The target is a PDZ domain-containing protein from Acidipila sp. EB88.

Target sequence: MAEFFGVHTRGGLLVTVVNAGSPAANAGLAAGDVIVRASNRPVNSRSALAHAIRIGKGDAIPLAVLRDHREFILTLLPEKRKKF

Starting antibody Fv, with heavy (HC) and light (LC) chains each numbered sequentially: VH: EVQLVQSGAEVKKPGESLNISCKASGYNFTLYPIAWVRQLPGKGLEWMGIIQALFDFIRYSPSFQGQVTISADKSISTAYLQWRSLKASDSAVYYCARIIGISGPKRLWGRGTLVTVSS VL: QSVLTQPPSVSGAPGQRVTISCAGSSSNIGAGNNVYWYQQLPGTAPKLLIYGSSNRASGVPDRFSGSKSGTSASLAITGLQAEDEADYYCQSYDFKVPFTLVFGTGTKVTVL

Predicted structure:
Amino acid sequence: MAEFFGVHTRGGLLVTVVNAGSPAANAGLAAGDVIVRASNRPVNSRSALAHAIRIGKGDAIPLAVLRDHREFILTLLPEKRKKF
Amino acid sequence: EVQLVQSGAEVKKPGESLNISCKASGYNFTLYPIAWVRQLPGKGLEWMGIIQALFDFIRYSPSFQGQVTISADKSISTAYLQWRSLKASDSAVYYCARIIGISGPKRLWGRGTLVTVSS
Amino acid sequence: QSVLTQPPSVSGAPGQRVTISCAGSSSNIGAGNNVYWYQQLPGTAPKLLIYGSSNRASGVPDRFSGSKSGTSASLAITGLQAEDEADYYCQSYDFKVPFTLVFGTGTKVTVL
């Protein structure tokens, strides 16, 4: 995910950087967030998130996220190449 | 076309139950949460709660906890807002909206359901 | 429930510039959360004008612009036209309480 970076933790994927102005930032993702589920699957690594995105085949990816010990949800829109 | 289709206007009496609906069309309902928003006559927009049907995630605004029930039927791509016993103060327009945790171009609103509760 | 504070009304003559403030706090706009703006014409649902604090939605004229600084946001309408007479709401997120969507109090724009 070029729009943000995260690191593995025992509790999920800790978001360390979100690129300003990106679709991820506009959807509400922020550094310090912990992604805990993607498409109703537990995630704790970049590879688990990438797997959820591959299974989604370019569709939007529902995310469950923890911020300040509180769960909230957002929808991640994978970047799509321009279609001609 | 991508849209949220809300059920029609309702005229009810205090104490009656009500179930209003919001059907998603043209997109996969389970990928996005739905918010319910109340607008009292001449007033602003108030967030009531959200549902993400894929996660079975339902969250109410503290002001509306226990006052309404939010639910969904994934098989028909429909979210619901329900009252067991309406009050006159529930007279308002109720919107469903896809505006939670999503980038701007994908945001959309239903046309609203007018609910009038009077004796 | 948290709210974003807007002036109840602003007015301007055709062709003038008006601005609508949206005052938040450290737990919403001040936390770096984006701001969205909606236009609501009488009797209709809100319509997206601005997303990501400063991006115009499709079909929105260049005379609408949004900005964000500190804990506040602003919508500017230049070249004011009669059709701009509507209610305007800002919207953001507030994570101080269990997940909260926050709306502005609303601003009626009147074209003189």
């Amino acid at each position: 995910m070029a729009e943000f970076f995260g690191v593995h933790t025992r509790g999920g994927l800790l978001v360390t950087v979100v690129n300003a102005g990106s679709p991820a930032a506009n959807a509400g993702l922020a550094a310090g967030d912990v992604i805990v589920r993607a498409s109703n699957r537990p995630v704790n690594s970049r590879s688990a998130l990438a797997h959820a995105i591959r299974i989604g085949k370019g569709d939007a990816i529902p995310l469950a996220v923890l911020r300040d010990h509180r769960e909230f949800i957002l929808t991640l829109l994978p970047e799509k190449r321009k279609k001609f | 076309e991508v849209q949220l289709v809300q059920s029609g206007a309702e005229v009810k009496k205090p104490g009656e139950s009500l179930n209003i609906s919001c059907k998603a069309s043209g997109y996969n309902f389970t990928l996005y949460p739905i918010a319910w928003v109340r607008q009292l006559p001449g007033k602003g927009l108030e967030w009531m709660g959200i549902i993400q049907a894929l996660f079975d995630f339902i969250r109410y605004s503290p002001s509306f906890q226990g006052q309404v029930t939010i639910s969904a039927d994934k098989s028909i791509s429909t979210a619901y807002l329900q009252w067991r016993s309406l009050k006159a103060s529930d007279s308002a327009v109720y919107y469903c909206a896809r505006i939670i945790g999503i980038s701007g171009p994908k945001r959309l609103w239903g046309r609203g359901t007018l609910v009038t509760v009077s004796s | 429930q948290s709210v974003l504070t807007q002036p109840p009304s602003v007015s301007g003559a055709p062709g003038q510039r008006v601005t609508i403030s949206c005052a938040g706090s450290s737990s919403n706009i001040g936390a770096g959360n984006n701001v969205y703006w909606y236009q609501q014409l009488p009797g209709t649902a809100p319509k997206l004008l601005i997303y990501g604090s400063s991006n115009r939605a499709s079909g929105v004229p260049d005379r609408f612009s949004g900005s964000k600084s500190g804990t506040s946001a602003s919508l500017a309408i230049t070249g004011l036209q009669a059709e701009d007479e509507a209610d305007y709401y800002c919207q953001s997120y507030d994570f101080k309480v269990p997940f909260t969507l926050v709306f502005g109090t609303g601003t009626k724009v009147t074209v003189l």

All structures and binding outcomes here are computed, not measured.

The first trial combines HC L54F, F57W and S103D with LC N34D. According to the prediction, this variant binds far worse than the starting design, which remains the current lead. Originally, HC L54 packs against target S39, N40 and P62, HC F57 against E71 and I73, and LC N34 hydrogen-bonds to A25 and N26. Larger rings may crowd these sites, and aspartate lacks asparagine's side-chain hydrogen-bond donor, but the variant has no reliable pose to show the cause.

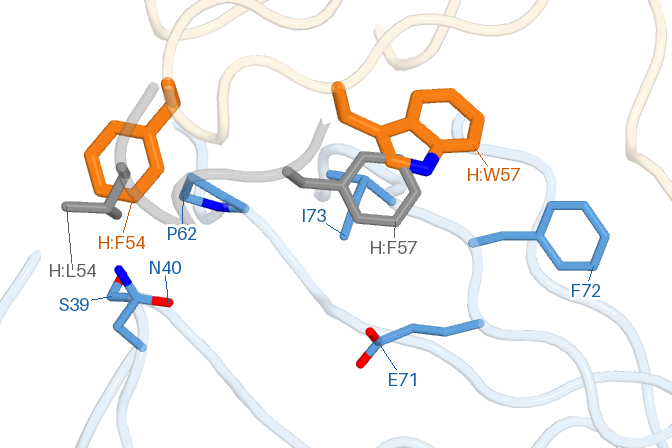
HC L54F and F57W near target S39, N40, P62 and E71–I73, with old side chains gray, new ones orange and target residues blue. These views use one predicted model apiece and draw its polar contacts as dashes; a bond that most other predictions lack is treated as absent in the text.

The next edit is LC F99N, in CDR-L3. Its predicted effect is affinity-enhancing, and it is carried forward. Phenylalanine packs only against target F72, whereas asparagine keeps that contact, adds I73 and hydrogen-bonds to the I73 backbone. A small amide plausibly suits this strand because it can pair with exposed main chain. Nearby, LC F95 gains packing on target A30 and LC P98 on F72.

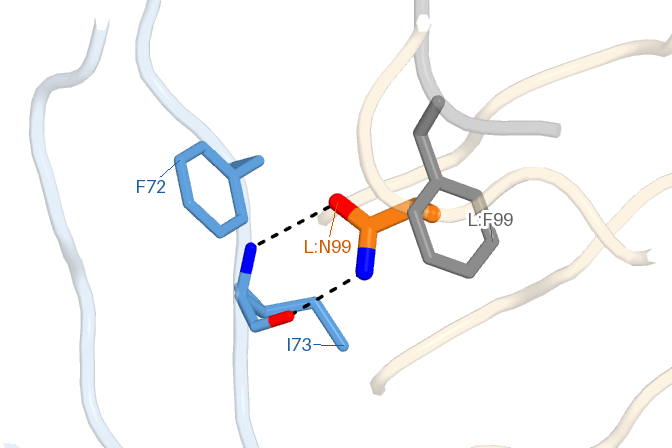
LC F99N beside target F72 and I73, with the old binder superposed on the new pose.

HC Q52H, in CDR-H2, is predicted to make the binder less potent than the current lead. Glutamine rests on target I73, and histidine touches both I73 and P62. The extra contact does not explain the loss, though a rigid ring may fit less comfortably than a flexible amide.

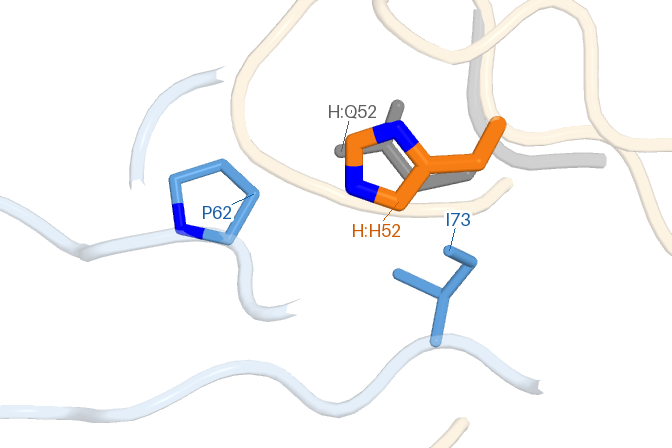
HC Q52H with target P62 and I73.

With HC L31I, Y32E, I50L and F57E together, the model predicts far weaker binding and finds no dependable pose. In the current lead, HC L31 lies against target D59 and P62, Y32 against A60, T75 and L77, I50 against I73, and F57 against F72 and I73. Replacing aromatic rings with carboxylates on this largely nonpolar surface is a likely cost, although no edit is isolated.

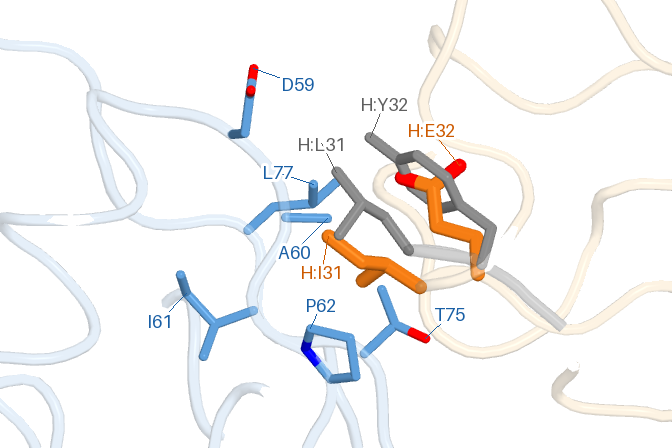
HC L31I and Y32E near target D59, A60, P62, T75 and L77, with the variant superposed on the earlier pose.

For HC R59I, in CDR-H2, the predicted effect is strongly affinity-reducing. Arginine only grazes target E71, yet the isoleucine variant cannot be placed with confidence. The positive charge may complement that glutamate, or the side chain may support the binder's own structure; so light a contact does not account for the size of the loss.

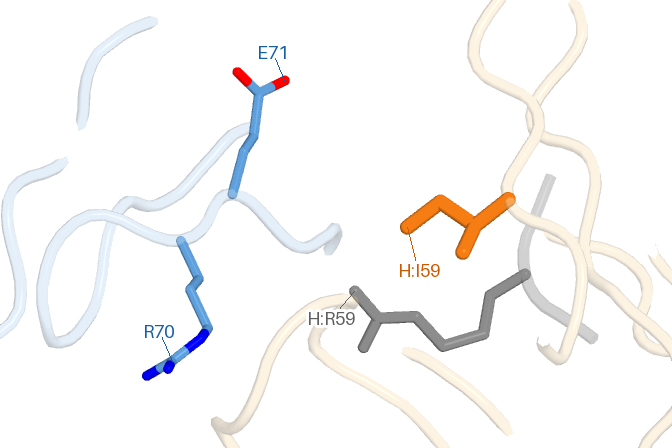
HC R59I near target R70 and E71.

HC I100L, in CDR-H3, is expected to make the binder more potent, and it joins the current lead. Both isomers merely brush target T75, so the contacts leave the gain unexplained. Moving the branch away from the backbone may let the loop settle more favorably.

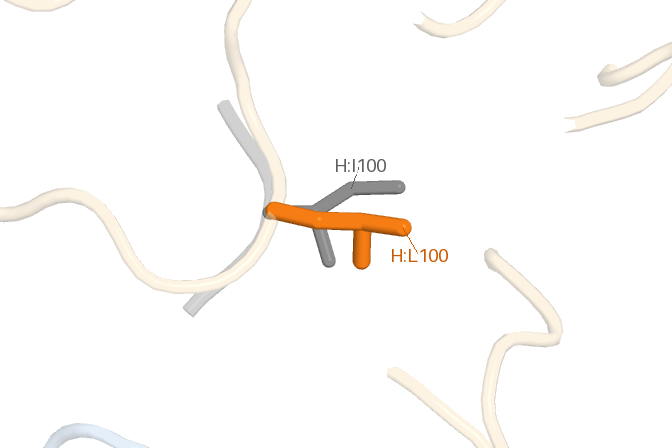
HC I100L, with no target residue close enough to draw.

The next trial joins HC F55Y and I102P with LC K96Y and V97S. According to the prediction, the variant binds better than the current lead, and all four edits are kept. HC Y55 retains the ring's packing on target R37, N40, P62, A64 and I73, gives up L63, and adds hydrogen bonds to the backbone of S39, N40 and P62. Tyrosine seems well suited to a site where nonpolar surface borders exposed main chain.

HC P102 trades a faint contact with target L77 for packing on helical A27. LC Y96 makes a backbone hydrogen bond to R70, which the lysine only skims, and LC S97 comes just within reach of R70 and F72. LC P98 gains target L74, while HC P33 and LC N99 lose packing on I73, and HC R59 loses a hydrogen bond to the E71 backbone. The credit belongs to the set.

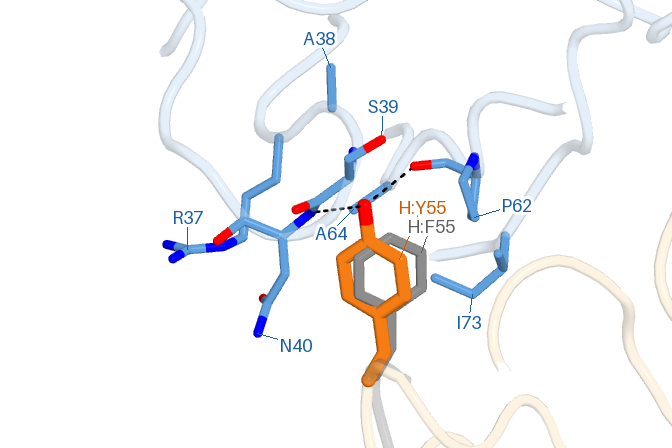
HC F55Y among target R37, S39, N40, P62, A64 and I73.

HC G104T, in CDR-H3, is predicted to be roughly affinity-neutral and is set aside. Glycine has no stable contact, whereas threonine packs on target L77. That added packing apparently counts for little.

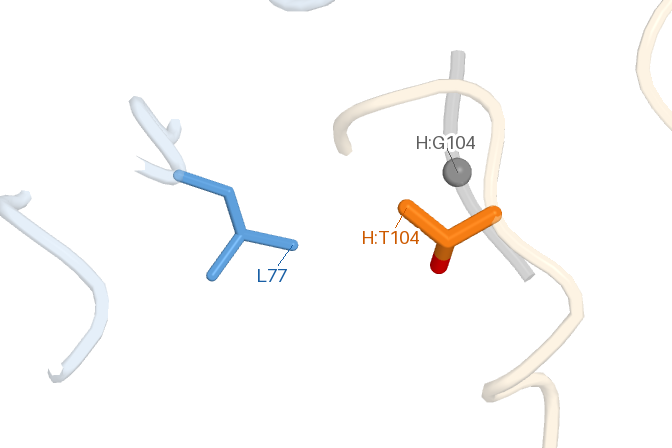
HC G104T beside target L77.

Together, HC T30V, L100Q, G101T and S103I are expected to leave the binder far less potent than the current lead. Positions 30 and 100 still only graze target P62 and T75. HC T101 newly brushes L77 and I103 packs on N26, but the pose shifts. Losing a flexible glycine and a nonpolar leucine may reshape CDR-H3, though the edits cannot be separated.

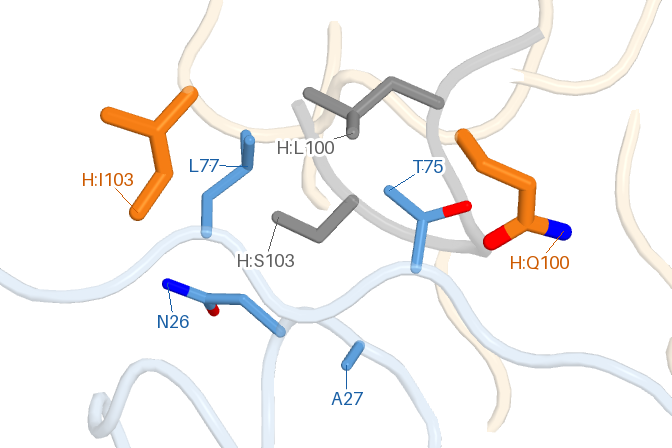
HC L100Q and S103I near target N26, A27, T75 and L77.

The HC I99F variant is predicted to bind about as well as the current lead, which stays unchanged. Neither side chain at this CDR-H3 position steadily touches the target. The ring seems tolerated, although HC Y32 loses its packing on target T75.

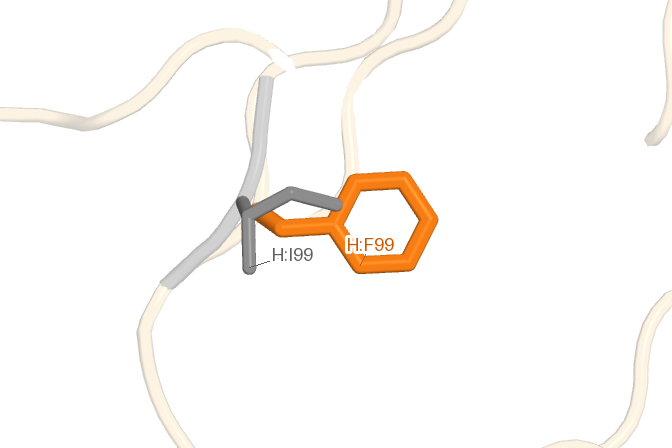
HC I99F, with no target residue close enough to draw.

For HC N28V and S103F with LC F95W and Y96V, the computed effect is strongly affinity-reducing. LC W95 keeps the packing on target A30 and the backbone hydrogen bond to R67, but no longer packs against R67. LC V96 loses the backbone bond to R70. HC position 28 stays out of contact, and F103 only grazes L77. A loosened CDR-L3 grip may outweigh the packing that the HC gains elsewhere on target I73 and L63.

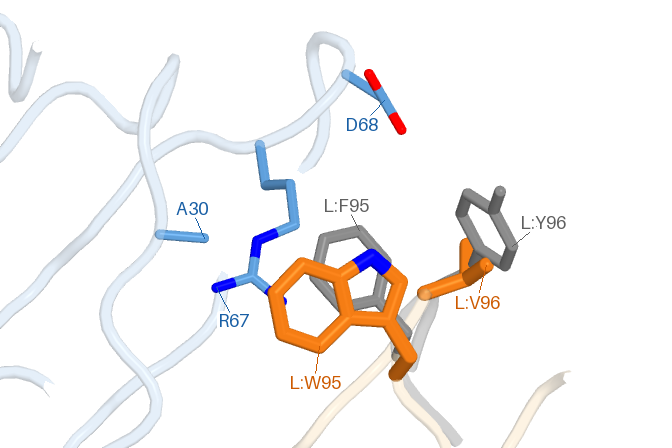
LC F95W and Y96V near target A30, R67 and D68.

LC T100V, in CDR-L3, is expected to leave potency about equal to that of the current lead, and is not kept. The two side chains have similar shapes and neither makes steady contact with the target, which may be why exchanging hydroxyl for methyl matters little.

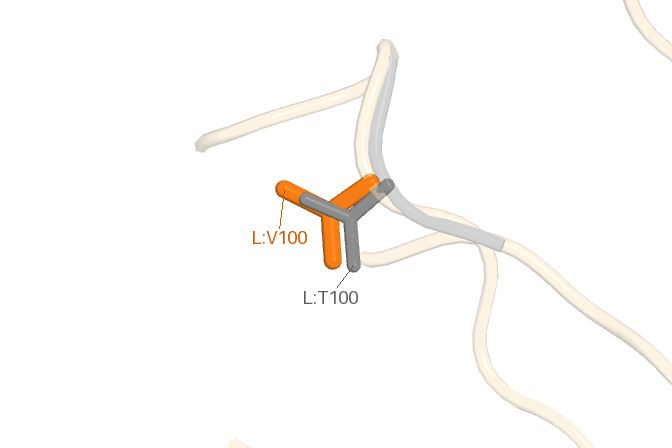
LC T100V, with no target residue close enough to draw.

According to the prediction, HC L31M, L54D and Y55K with LC P98R bind far worse than the current lead, and no credible pose emerges. Beforehand, HC L31, L54 and Y55 all meet target P62, while LC P98 packs on F72 and L74. Charges probably suit these packing sites poorly. Lysine also removes the tyrosine's ring and hydroxyl and puts positive charge near target R37, but no single culprit is established.

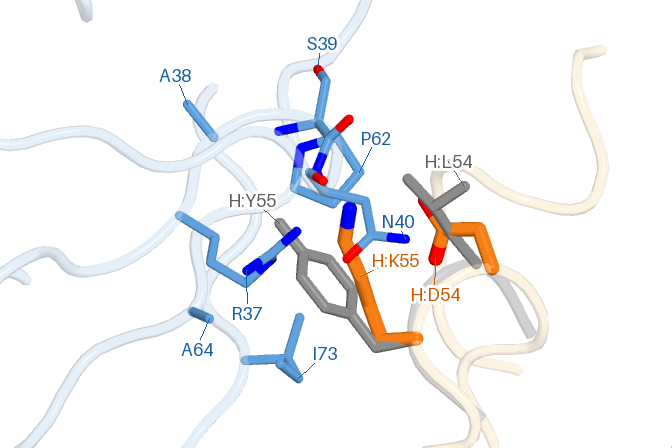
HC Y55K and L54D near target R37, S39, N40, P62 and I73, with the variant superposed on the earlier pose.

The combination of HC T30A, I99F, G104T and R107I is predicted to be affinity-enhancing and becomes the current lead. The edited residues hardly engage the target: A30 loses threonine's faint contact with P62, T104 skims L77, and positions 99 and 107 remain out of steady contact. Elsewhere, HC L100 gains packing on target L77, LC S97 on F72 and LC P98 on R67, while HC Y32 loses T75 and HC L54 loses P62. The benefit therefore looks indirect. Since I99F and G104T each change little alone, it may come from the other edits or from the combination.

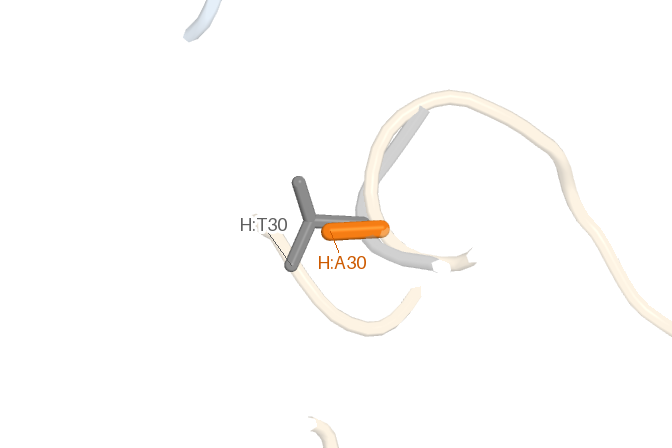
HC T30A, with no target residue close enough to draw.

HC Y55M, F57I, G101V and S103Y together are expected to make the binder less potent than the current lead. M55 preserves much of the packing but none of tyrosine's hydrogen bonds, and I57 keeps target I73 but loses F72. V101 now packs on L74, and Y103 adds a main-chain hydrogen bond with N26. These gains may be too small to offset the missing CDR-H2 rings and the packing lost by HC Y32, LC S97 and LC P98.

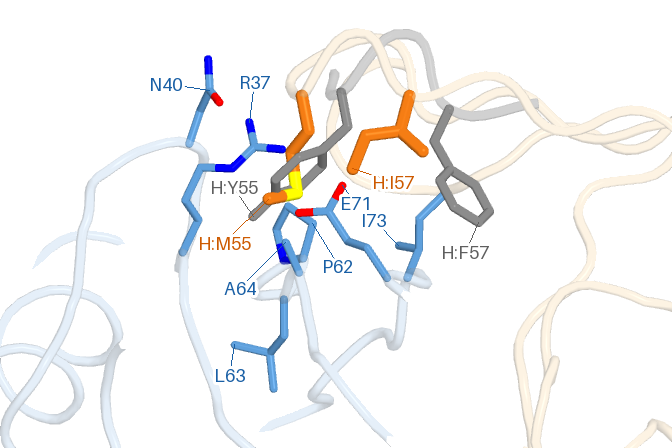
HC Y55M and F57I near target R37, N40, P62, A64, E71 and I73.

The best design overall carries HC T30A, F55Y, I99F, I100L, I102P, G104T and R107I with LC K96Y, V97S and F99N. It is predicted to bind far better than the starting design, with a confidently modelled interface.

Final sequence: VH: EVQLVQSGAEVKKPGESLNISCKASGYNFALYPIAWVRQLPGKGLEWMGIIQALYDFIRYSPSFQGQVTISADKSISTAYLQWRSLKASDSAVYYCARFLGPSTPKILWGRGTLVTVSS VL: QSVLTQPPSVSGAPGQRVTISCAGSSSNIGAGNNVYWYQQLPGTAPKLLIYGSSNRASGVPDRFSGSKSGTSASLAITGLQAEDEADYYCQSYDFYSPNTLVFGTGTKVTVL

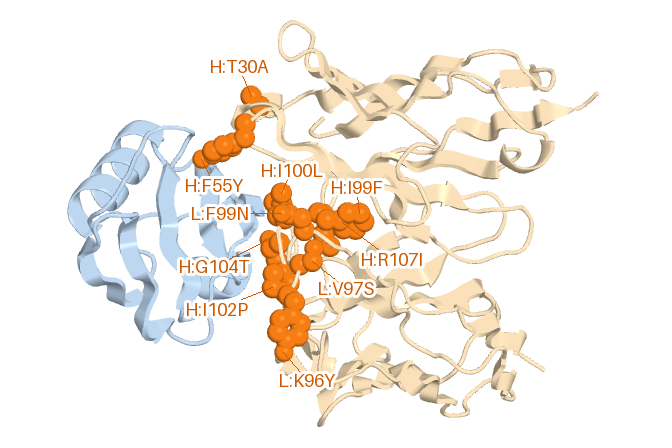
The final complex, with the target pale blue, the binder pale orange and side chains that differ from the start as orange spheres.

For this target, the predictions favor nonpolar packing across the strands, combined with hydrogen bonds to exposed backbone. On the HC, that means tyrosine at 55 between target N40, P62 and I73, phenylalanine at 57 over F72 and I73, and L31, Y32 and L54 against the neighboring loops. HC L100 and P102 suit the surface by T75, L77 and N26. On the LC, F95 and Y96 engage R67 and R70, P98 covers F72 and L74, and a small amide at 99 bonds to the I73 backbone.

The predictions also favor keeping HC Q52 and R59, where the single substitutions tried both weaken modelled binding. Evidence from combined edits argues more tentatively against charges at the packing positions, removal of the CDR-H2 rings, and bulky residues at HC 101 and 103. Extra contact alone is a poor guide to predicted affinity.